# Designing a minibinder for an FkbM family methyltransferase

The target is an FkbM family methyltransferase from *Paracoccus amoyensis*.

Target sequence: MGNHTVFLGAILGLQGYAIEQDADTYARLVGNIAANDLTDSVRPINAAVGRDFARASGIGGSAQHNSGTRMIHLDRGGDVQVIPLDSLQLKRLDLLKVDVEGFEVACMKGAAITIMRHKPLIIAEAINRQSFDDLVTCLEPLGYRPTRRYNVTPTYLFEAV

Starting binder sequence: MKSLKDRLRSARRRARRLRREGKIPDALADRFEATIDIFARYDSVDDLSMEQQILLLLMEREIRRLEAQ

Folding the sequences together gives this model.
């Protein structure tokens, strides 16, 4: 799976956004939403989530006909639009799942107002100690602490306290 | 720290009250009942998958939101 942010609202009838930067993965996401009758619940967006509005390029994956893990980097000539989550002016957010390899902190910084306003559950991957420490440093001022570690990836649950 | 059993009992009672008060759509209340029935098969939160633990938290959060309306 490529880098993207996914909201898990539809399982419980909650509404949300699924944001996917990779064009091919995005097309599949749109198809899966329609095939599962989620069109009224989940809004797909073809973008990457980061600190500010910018352009980026994907590497690996579909850009090189490789179906493996895709990473992005900022690139003025890139074909991927980067948006801050705050630009969506969400009226509600219950779950923010961040899987944007290398952009986790940038995503949180671009979402600070949304996070403070709605206090969502946050699921974030941190592949090493430095990444985890960076997330804690970013999220603690917003009133969050990690409450659970899942050994896959690893992945951490952060909750507003 | 409440046990899984206590959390599910509380969620079921509160969701049923919300339904009686007309504060929760019937489809969502049915979904909560089904979710609670599935989770009741487990002994503790640690026995739930990551996805199930997130669903439990989201359900409890939604109940709090609806109660505040």
């Amino acid at each position: 799976m490529g880098n993207h942010t996914v909201f898990l609202g539809a399982i419980l009838g909650l509404q949300g956004y699924a944001i996917e930067q990779d064009a091919d993965t995005y097309a599949r996401l749109v198809g899966n939403i329609a095939a599962n009758d989620l069109t009224d619940s989940v809004r797909p967006i073809n973008a990457a989530v980061g600190r500010d509005f910018a352009r980026a390029s994907g590497i690996g994956g579909s850009a090189q006909h490789n179906s493996g893990t895709r990473m992005i980097h900022l690139d003025r000539g890139g074909d991927v639009q980067v948006i801050p989550l705050d630009s969506l002016q969400l009226k509600r957010l219950d779950l923010l799942k961040v899987d944007v390899e290398g952009f986790e902190v940038a995503c949180m910084k671009g979402a600070a107002i949304t996070i403070m306003r709605h206090k969502p559950l946050i699921i974030a991957e941190a592949i090493n100690r430095q990444s985890f420490d960076d997330l804690v440093t970013c999220l603690e001022p917003l009133g969050y602490r990690p409450t659970r570690r899942y050994n896959v990836t690893p992945t951490y649950l952060f909750e507003a306290v | 720290m409440k046990s899984l059993k206590d959390r599910l009992r509380s969620a079921r009672r509160r969701a049923r009250r919300l339904r009686r008060e007309g504060k929760i759509p019937d489809a969502l209340a049915d979904r909560f009942e089904a979710t609670i029935d599935i989770f009741a098969r487990y002994d503790s939160v640690d026995d739930l998958s990551m996805e199930q633990q997130i669903l439990l938290l989201l359900m409890e959060r939604e109940i709090r939101r609806l109660e505040a309306q």

Every structure and binding effect described here is predicted by computer, not measured.

## The target's Leu12 loop and Asp94

Round 1. How do the binder mutations A11I, A27R and L55M affect recognition of the target?

Prediction: Recognition improves, and this variant replaces the starting design as the running best.

On binder helix 3, Leu55 lies against target Ile11 and Leu12. Met55 keeps only Leu12, which binder Met59 now also meets. Flexible methionine may help the helix settle against this hydrophobic loop. Binder positions 11 and 27 make no lasting contact before or after, but no mutation can be credited alone.

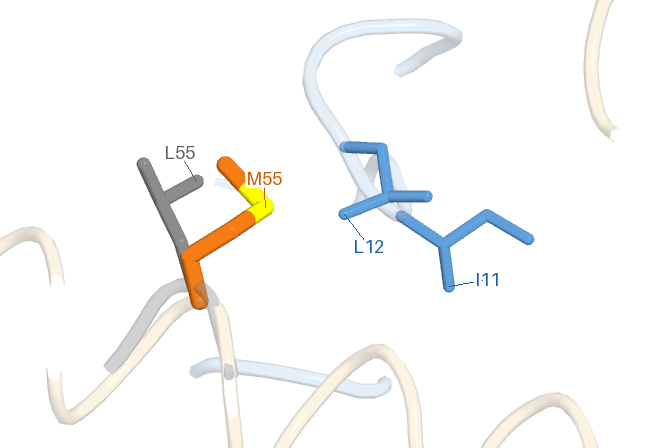
L55M beside target Ile11 and Leu12, with the old side chain in gray, the new one in orange and target residues in blue. The close-ups each come from a single predicted structure, whose polar contacts are dashed; the text goes by what most predictions agree on, which may be fewer bonds.

Round 2. True or false: the L28Y, R31E, R61K variant binds less tightly than the running best.

Prediction: True, it binds less tightly, and is dropped.

On binder helix 2, Tyr28 gains a hydrogen bond to the backbone of target Leu12, while Glu31 loses the one Arg31 made. On helix 3, Lys61 keeps Arg61's salt bridge to target Asp94 but loses its hydrogen bonds to the backbone of target Leu93, His118 and Lys119. Lysine's single amino group probably cannot replace arginine's broad guanidinium group.

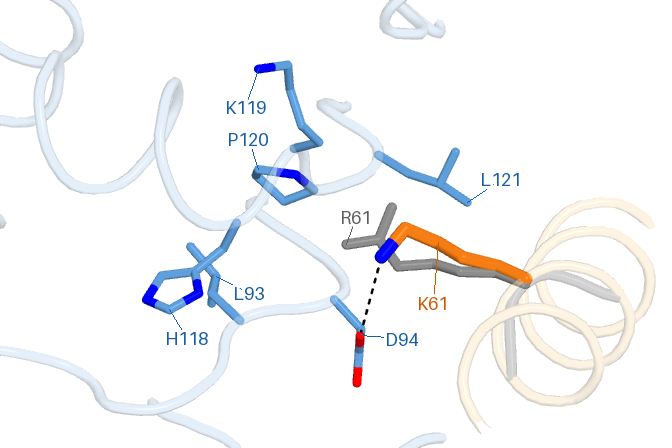
R61K near target Leu93, Asp94, His118 and Lys119.

Round 3. Good or bad for binding: I36V with R61K?

Prediction: Bad, so the running best stands.

Binder position 36, on helix 2, has no stable target contact with either side chain. Lys61 now only grazes target Asp94, His118 and Lys119. With both lysine variants falling behind, positive charge alone seems insufficient here.

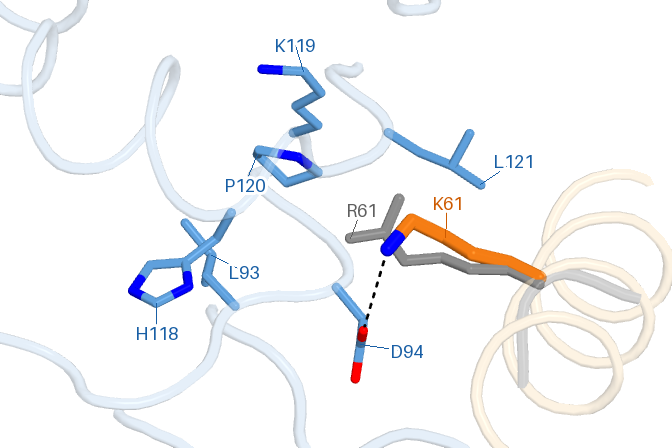
R61K with target Asp94, His118 and Lys119.

Round 4. Is the R31Q, R61E, E62R variant a downgrade from the running best?

Prediction: Yes, a large downgrade, and it is discarded.

The variant has no reliable modelled placement, so its contacts are unknown. In the running best, binder Arg61 pairs with target Asp94, and binder Glu62 with target Arg92. Reversing both charges would put like beside like, a plausible cause, though the binder also gives up Arg31.

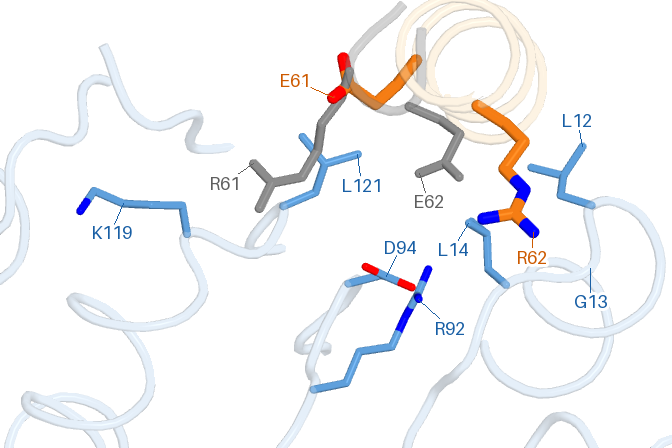
R61E and E62R near target Arg92 and Asp94.

## Binder helix 3 and the loop before it

Round 5. Do D46N, M50G and E62L hurt binding?

Prediction: Yes, they hurt it badly, and none is kept.

In the binder loop, neutral Asn46 loses Asp46's salt bridge to target Arg148. Gly50 has no side chain to replace Met50 against target Tyr150 and Thr155. Leu62 trades the salt bridge with target Arg92 for contact with target Leu14. Binder Arg65 gains a salt bridge to target Asp94, apparently too little compensation.

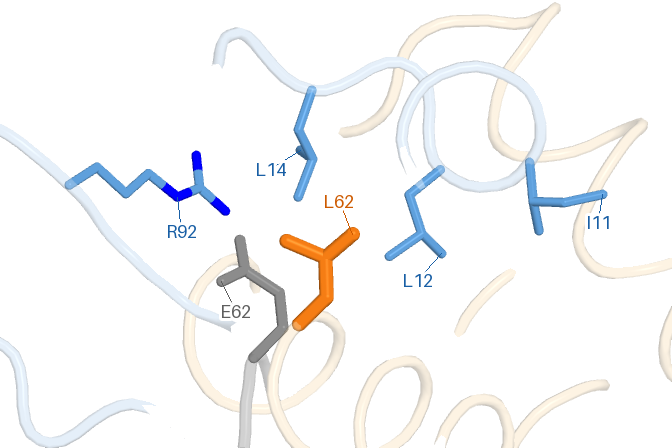
E62L near target Leu14 and Arg92.

Round 6. What do M55E, M59Y and R65G do to recognition?

Prediction: Recognition suffers greatly, and the running best is unchanged.

Binder Met55 and Met59 both rest against target Leu12. Charged Glu55, a poor match for leucine, loses contact, while Tyr59 moves to target Ile11. Gly65 gives up Arg65's contact with target Arg92 and may weaken the helix. Binder Arg31 and Phe32 also lose their interactions with Leu12, so reduced coverage of that leucine is a likely cost.

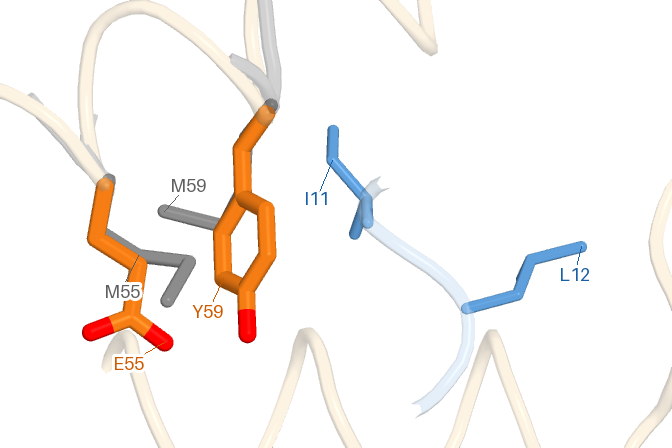
M59Y and M55E beside target Ile11 and Leu12.

Round 7. True or false: Q53E, R61W and E62I together weaken binding.

Prediction: True, binding is much weaker, and all are dropped.

Binder Gln53 hydrogen-bonds to target Arg148 and Tyr150; Glu53 instead forms a salt bridge with Arg148 and leans on Tyr150. Trp61 lies against target Asp94 and Leu121 without arginine's salt bridge or backbone hydrogen bonds. Ile62 leaves target Arg92 for Leu14. Added hydrophobic contact seems a poor substitute for these polar interactions.

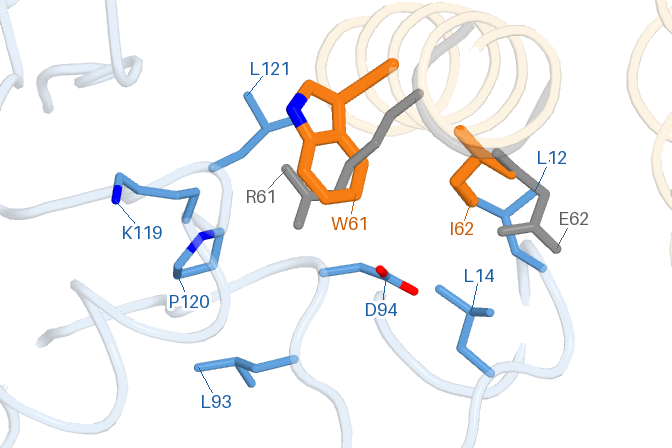
R61W and E62I near target Leu14, Asp94 and Leu121.

## Around target Leu12 and Arg92

Round 8. Good or bad for binding: R31I with F32I?

Prediction: Good, and both join the running best.

On binder helix 2, Arg31 hydrogen-bonds to the backbone of target Leu12 and contacts Leu14, while Phe32 presses against Leu12. The isoleucines only brush this region. However, binder Leu28 gains contact with target Ile11, and binder Leu58 with Leu12. Smaller side chains may let their neighbours fit the loop more closely.

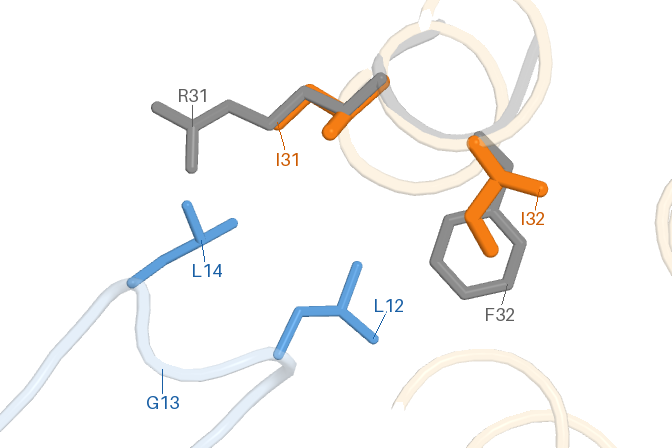
R31I and F32I beside target Leu12, Gly13 and Leu14.

Round 9. Should E51S with R65Y be considered a downgrade?

Prediction: Yes, a substantial one, so neither is kept.

Binder position 51, on helix 3, makes no steady target contact either way. Tyr65 stays against target Arg92 and removes a pairing of like charges, which would seem helpful. Binder Met50 gains target Ile123, while binder Leu28 loses target Ile11. These contacts do not readily explain so large a drop.

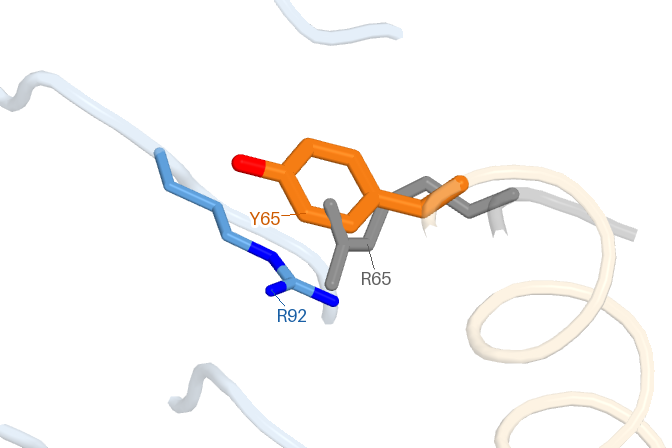
R65Y next to target Arg92.

Round 10. Do I31R, I32F and M55I hurt binding?

Prediction: Yes, severely, and the round 8 design remains the running best.

Restored binder residues Arg31 and Phe32 both contact target Leu12, as does Ile55 in place of Met55. Yet binder Leu58 and Glu62 lose that same leucine. This fits the idea that bulk on helix 2 keeps helix 3 from settling, although branched Ile55 may share the blame.

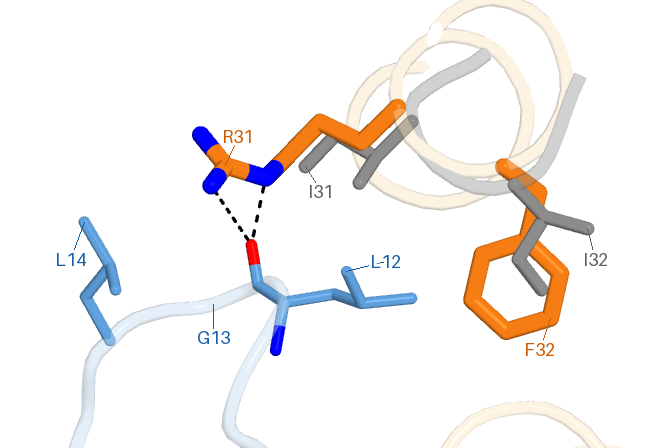
I31R and I32F beside target Leu12, Gly13 and Leu14.

## The target's strands and flanking loops

Round 11. How does recognition respond to D46E, L57F and L58M?

Prediction: It suffers heavily, and the variant is set aside.

Binder Glu46 preserves the salt bridge to target Arg148, and Met58 keeps Leu58's partners, target Leu12, Asp94, Leu95 and Leu121. The clearest change is at binder position 57, where phenylalanine leaves target Leu121 for Arg148 and Leu157. The ring may be too bulky for leucine's place. Binder Arg7 also approaches Arg148, which could add repulsion.

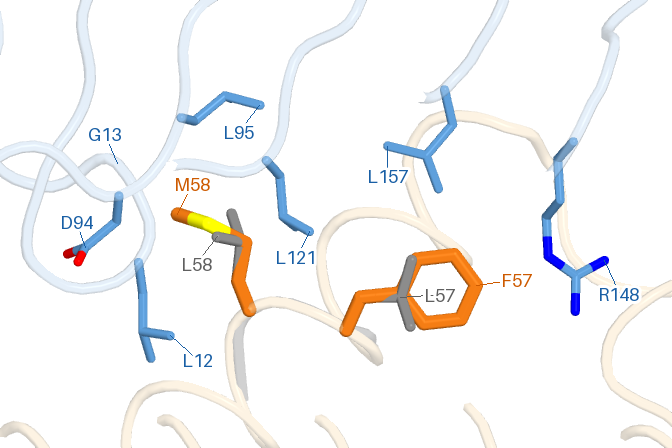
L58M and L57F near target Leu95, Leu121, Arg148 and Leu157.

Round 12. True or false: the I32V, D46K, L58V variant binds less tightly than the running best.

Prediction: True, far less tightly, so it is not retained.

Binder Val32, like Ile32, only skims target Leu12. Lys46 loses the salt bridge, as expected for a positive residue facing target Arg148. Val58 keeps Leu12 but appears too short to reach target Asp94, Leu95 and Leu121. Binder Leu57 also slips off Leu121, probably leaving the hydrophobic centre underfilled.

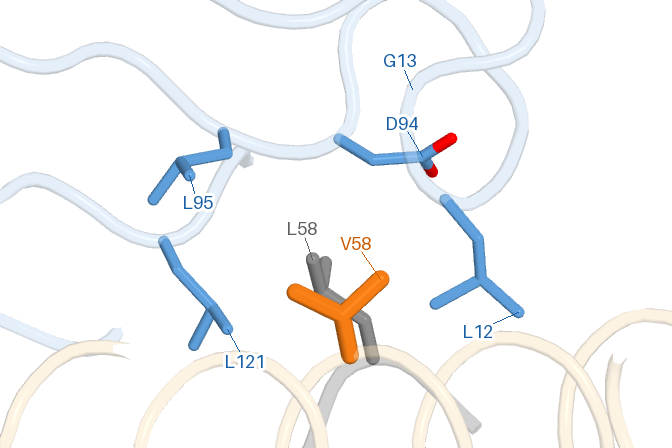
L58V with target Leu12, Asp94, Leu95 and Leu121.

Round 13. Good or bad for binding: M59T with E62M?

Prediction: Very bad, and the running best holds.

Binder Thr59 hardly reaches target Leu12, which the longer Met59 contacts. Met62 stays against Leu12 but cannot form Glu62's salt bridge with target Arg92. The binder shifts position, and its new contacts, including Arg65 with target Asp94, do not seem to repay these losses.

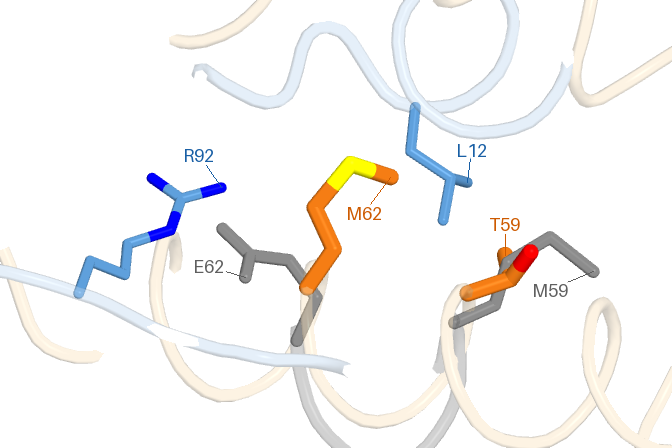
E62M and M59T near target Leu12 and Arg92.

## Binder helix 2 and the target's Arg148 edge

Round 14. Is the L28I, D30N, I38E variant a downgrade?

Prediction: No, an upgrade, and it becomes the running best.

All these mutations lie on binder helix 2. Leu28 contacts target Ile11 and Leu12, whereas Ile28 keeps only Ile11. Positions 30 and 38 have no lasting target contact before or after. The contacts do not explain the gain; an effect on the binder's own fold is possible.

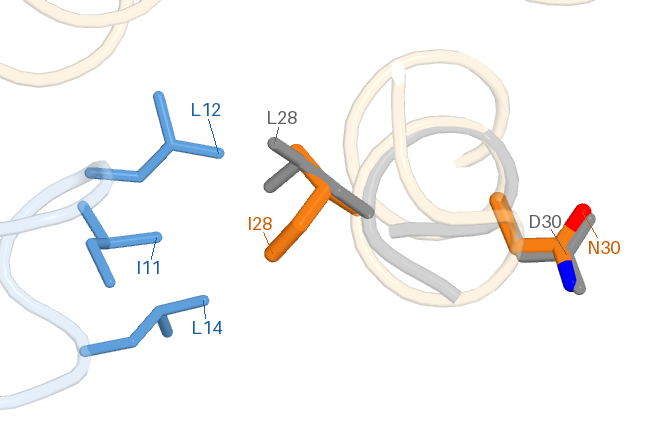
L28I and D30N near target Ile11, Leu12 and Leu14.

Round 15. Do I31L, I32L and D46S hurt binding?

Prediction: Yes, considerably, and none is carried forward.

The binder's new leucines touch the target loop as lightly as the isoleucines did, but binder Ile28 loses target Ile11. Short, neutral Ser46 gives up the salt bridge to target Arg148. Weakening both sides of the interface may account for the result.

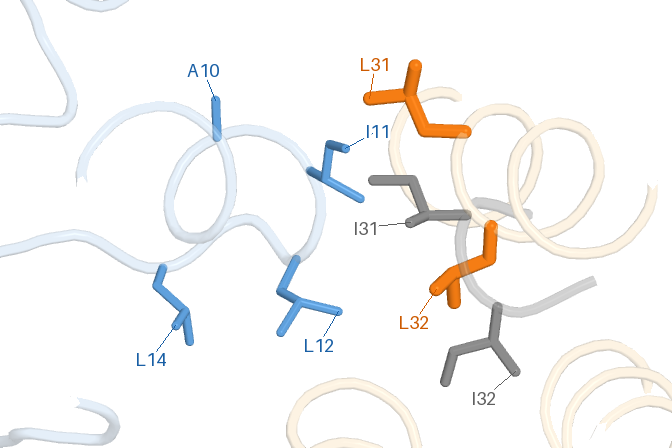
I31L and I32L beside target Ile11, Leu12 and Leu14.

Round 16. What effect do R27S, Q53E and E62Q have on recognition?

Prediction: Recognition falls sharply, so the running best stays.

Binder Ser27 loses Arg27's faint contact with target Leu14. Glu53 gains a salt bridge to target Arg148 and still hydrogen-bonds to Tyr150. Gln62 exchanges the salt bridge with target Arg92 for a hydrogen bond to Leu12's backbone and contact with Leu14. Binder Leu58 also loses target Leu12 and Leu95. Glutamine has glutamate's shape, so the missing charge may matter.

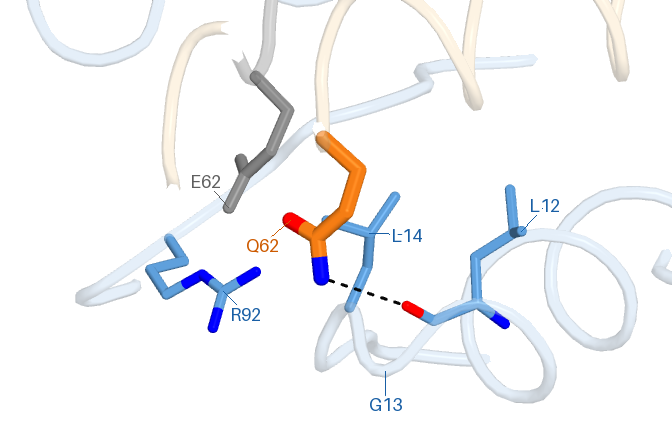
E62Q near target Leu12, Leu14 and Arg92.

Round 17. True or false: D46W with L58M loosens binding.

Prediction: True, binding is weaker, and neither is adopted.

Binder Trp46 replaces the salt bridge by lying against target Arg148, a common arrangement for an aromatic ring that may limit the damage. Met58 keeps target Asp94, Leu95 and Leu121 but loses Leu12, as does binder Glu62. Binder Arg27 and Ile31 gain contact with target Leu14, without a net benefit.

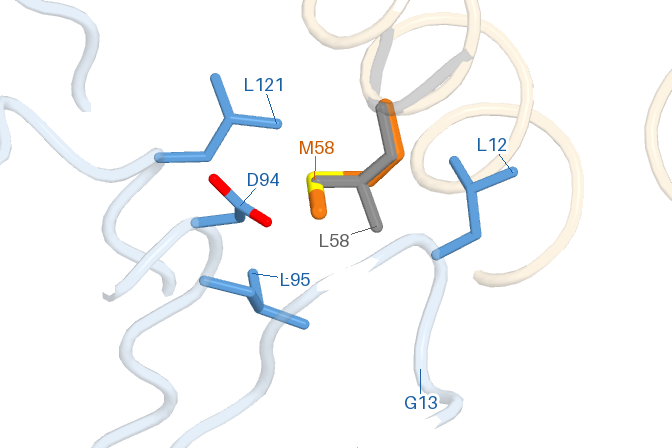
L58M with target Leu12, Asp94, Leu95 and Leu121.

Round 18. Good or bad for binding: R27E, D46Q and M59A?

Prediction: Very bad, and all are discarded.

Binder Glu27 and Ala59 lose their predecessors' light contacts with target Leu14 and Leu12, respectively. Uncharged Gln46 no longer holds target Arg148. Binder Ile28 and Met55 also come away from target Ile11 and Leu12, suggesting that both the salt bridge and the loop contacts contribute.

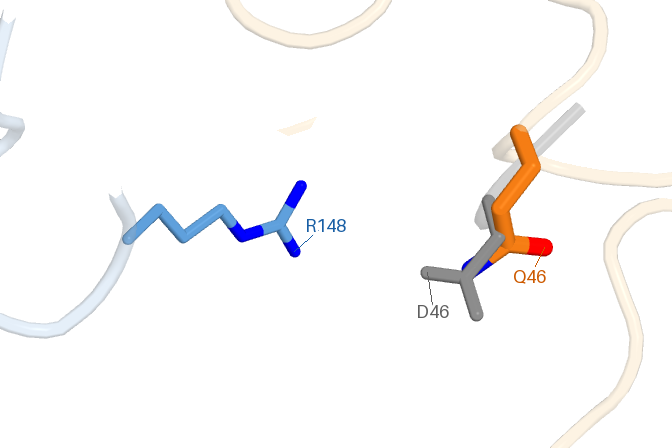
D46Q next to target Arg148.

## What the target wants from a binder

The overall best is the round 14 design, carrying A11I, A27R, L28I, D30N, R31I, F32I, I38E and L55M. It is predicted to bind far better than the starting design, with a confidently modelled interface.

Final binder sequence: MKSLKDRLRSIRRRARRLRREGKIPDRIANIIEATIDEFARYDSVDDLSMEQQIMLLLMEREIRRLEAQ

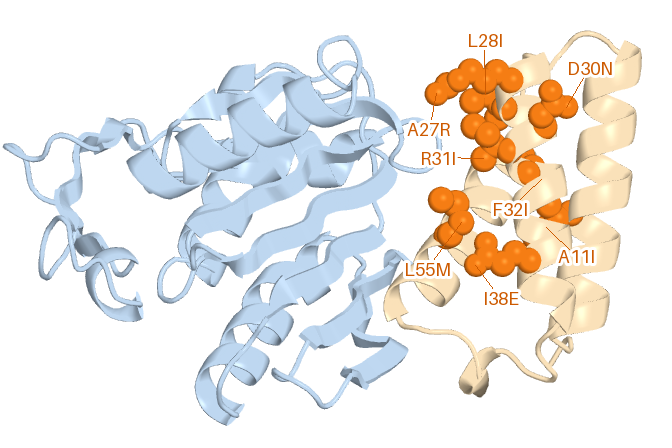
The final complex, with the target in pale blue, the binder in pale orange and side chains that differ from the start as orange spheres.

Because mutations came in groups, preferences at single positions remain inferences. The predictions favor a hydrophobic face on binder helix 3: Met50 against target Tyr150 and Thr155, Ile54 against Leu95 and Ile123, Leu57 against Leu121, and Leu58 spanning Leu12, Leu95 and Leu121. Binder Met55 and Ile28 cover the target's Leu12 and Ile11, with compact isoleucines at binder positions 31 and 32.

Around that face, they favor matched polar partners: binder Arg61 for target Asp94 and the nearby backbone, binder Glu62 for target Arg92, and binder Asp46 and Gln53 for target Arg148, with Gln53 also bonding to Tyr150. Binder Arg65 is best retained despite its like-charged neighbour.

The predictions argue against replacing binder Arg61 even with lysine, neutralising or reversing the acids at 46 and 62, shrinking the side chains at 50, 58 or 59, and placing a charge at 55 or a bulky ring at 57.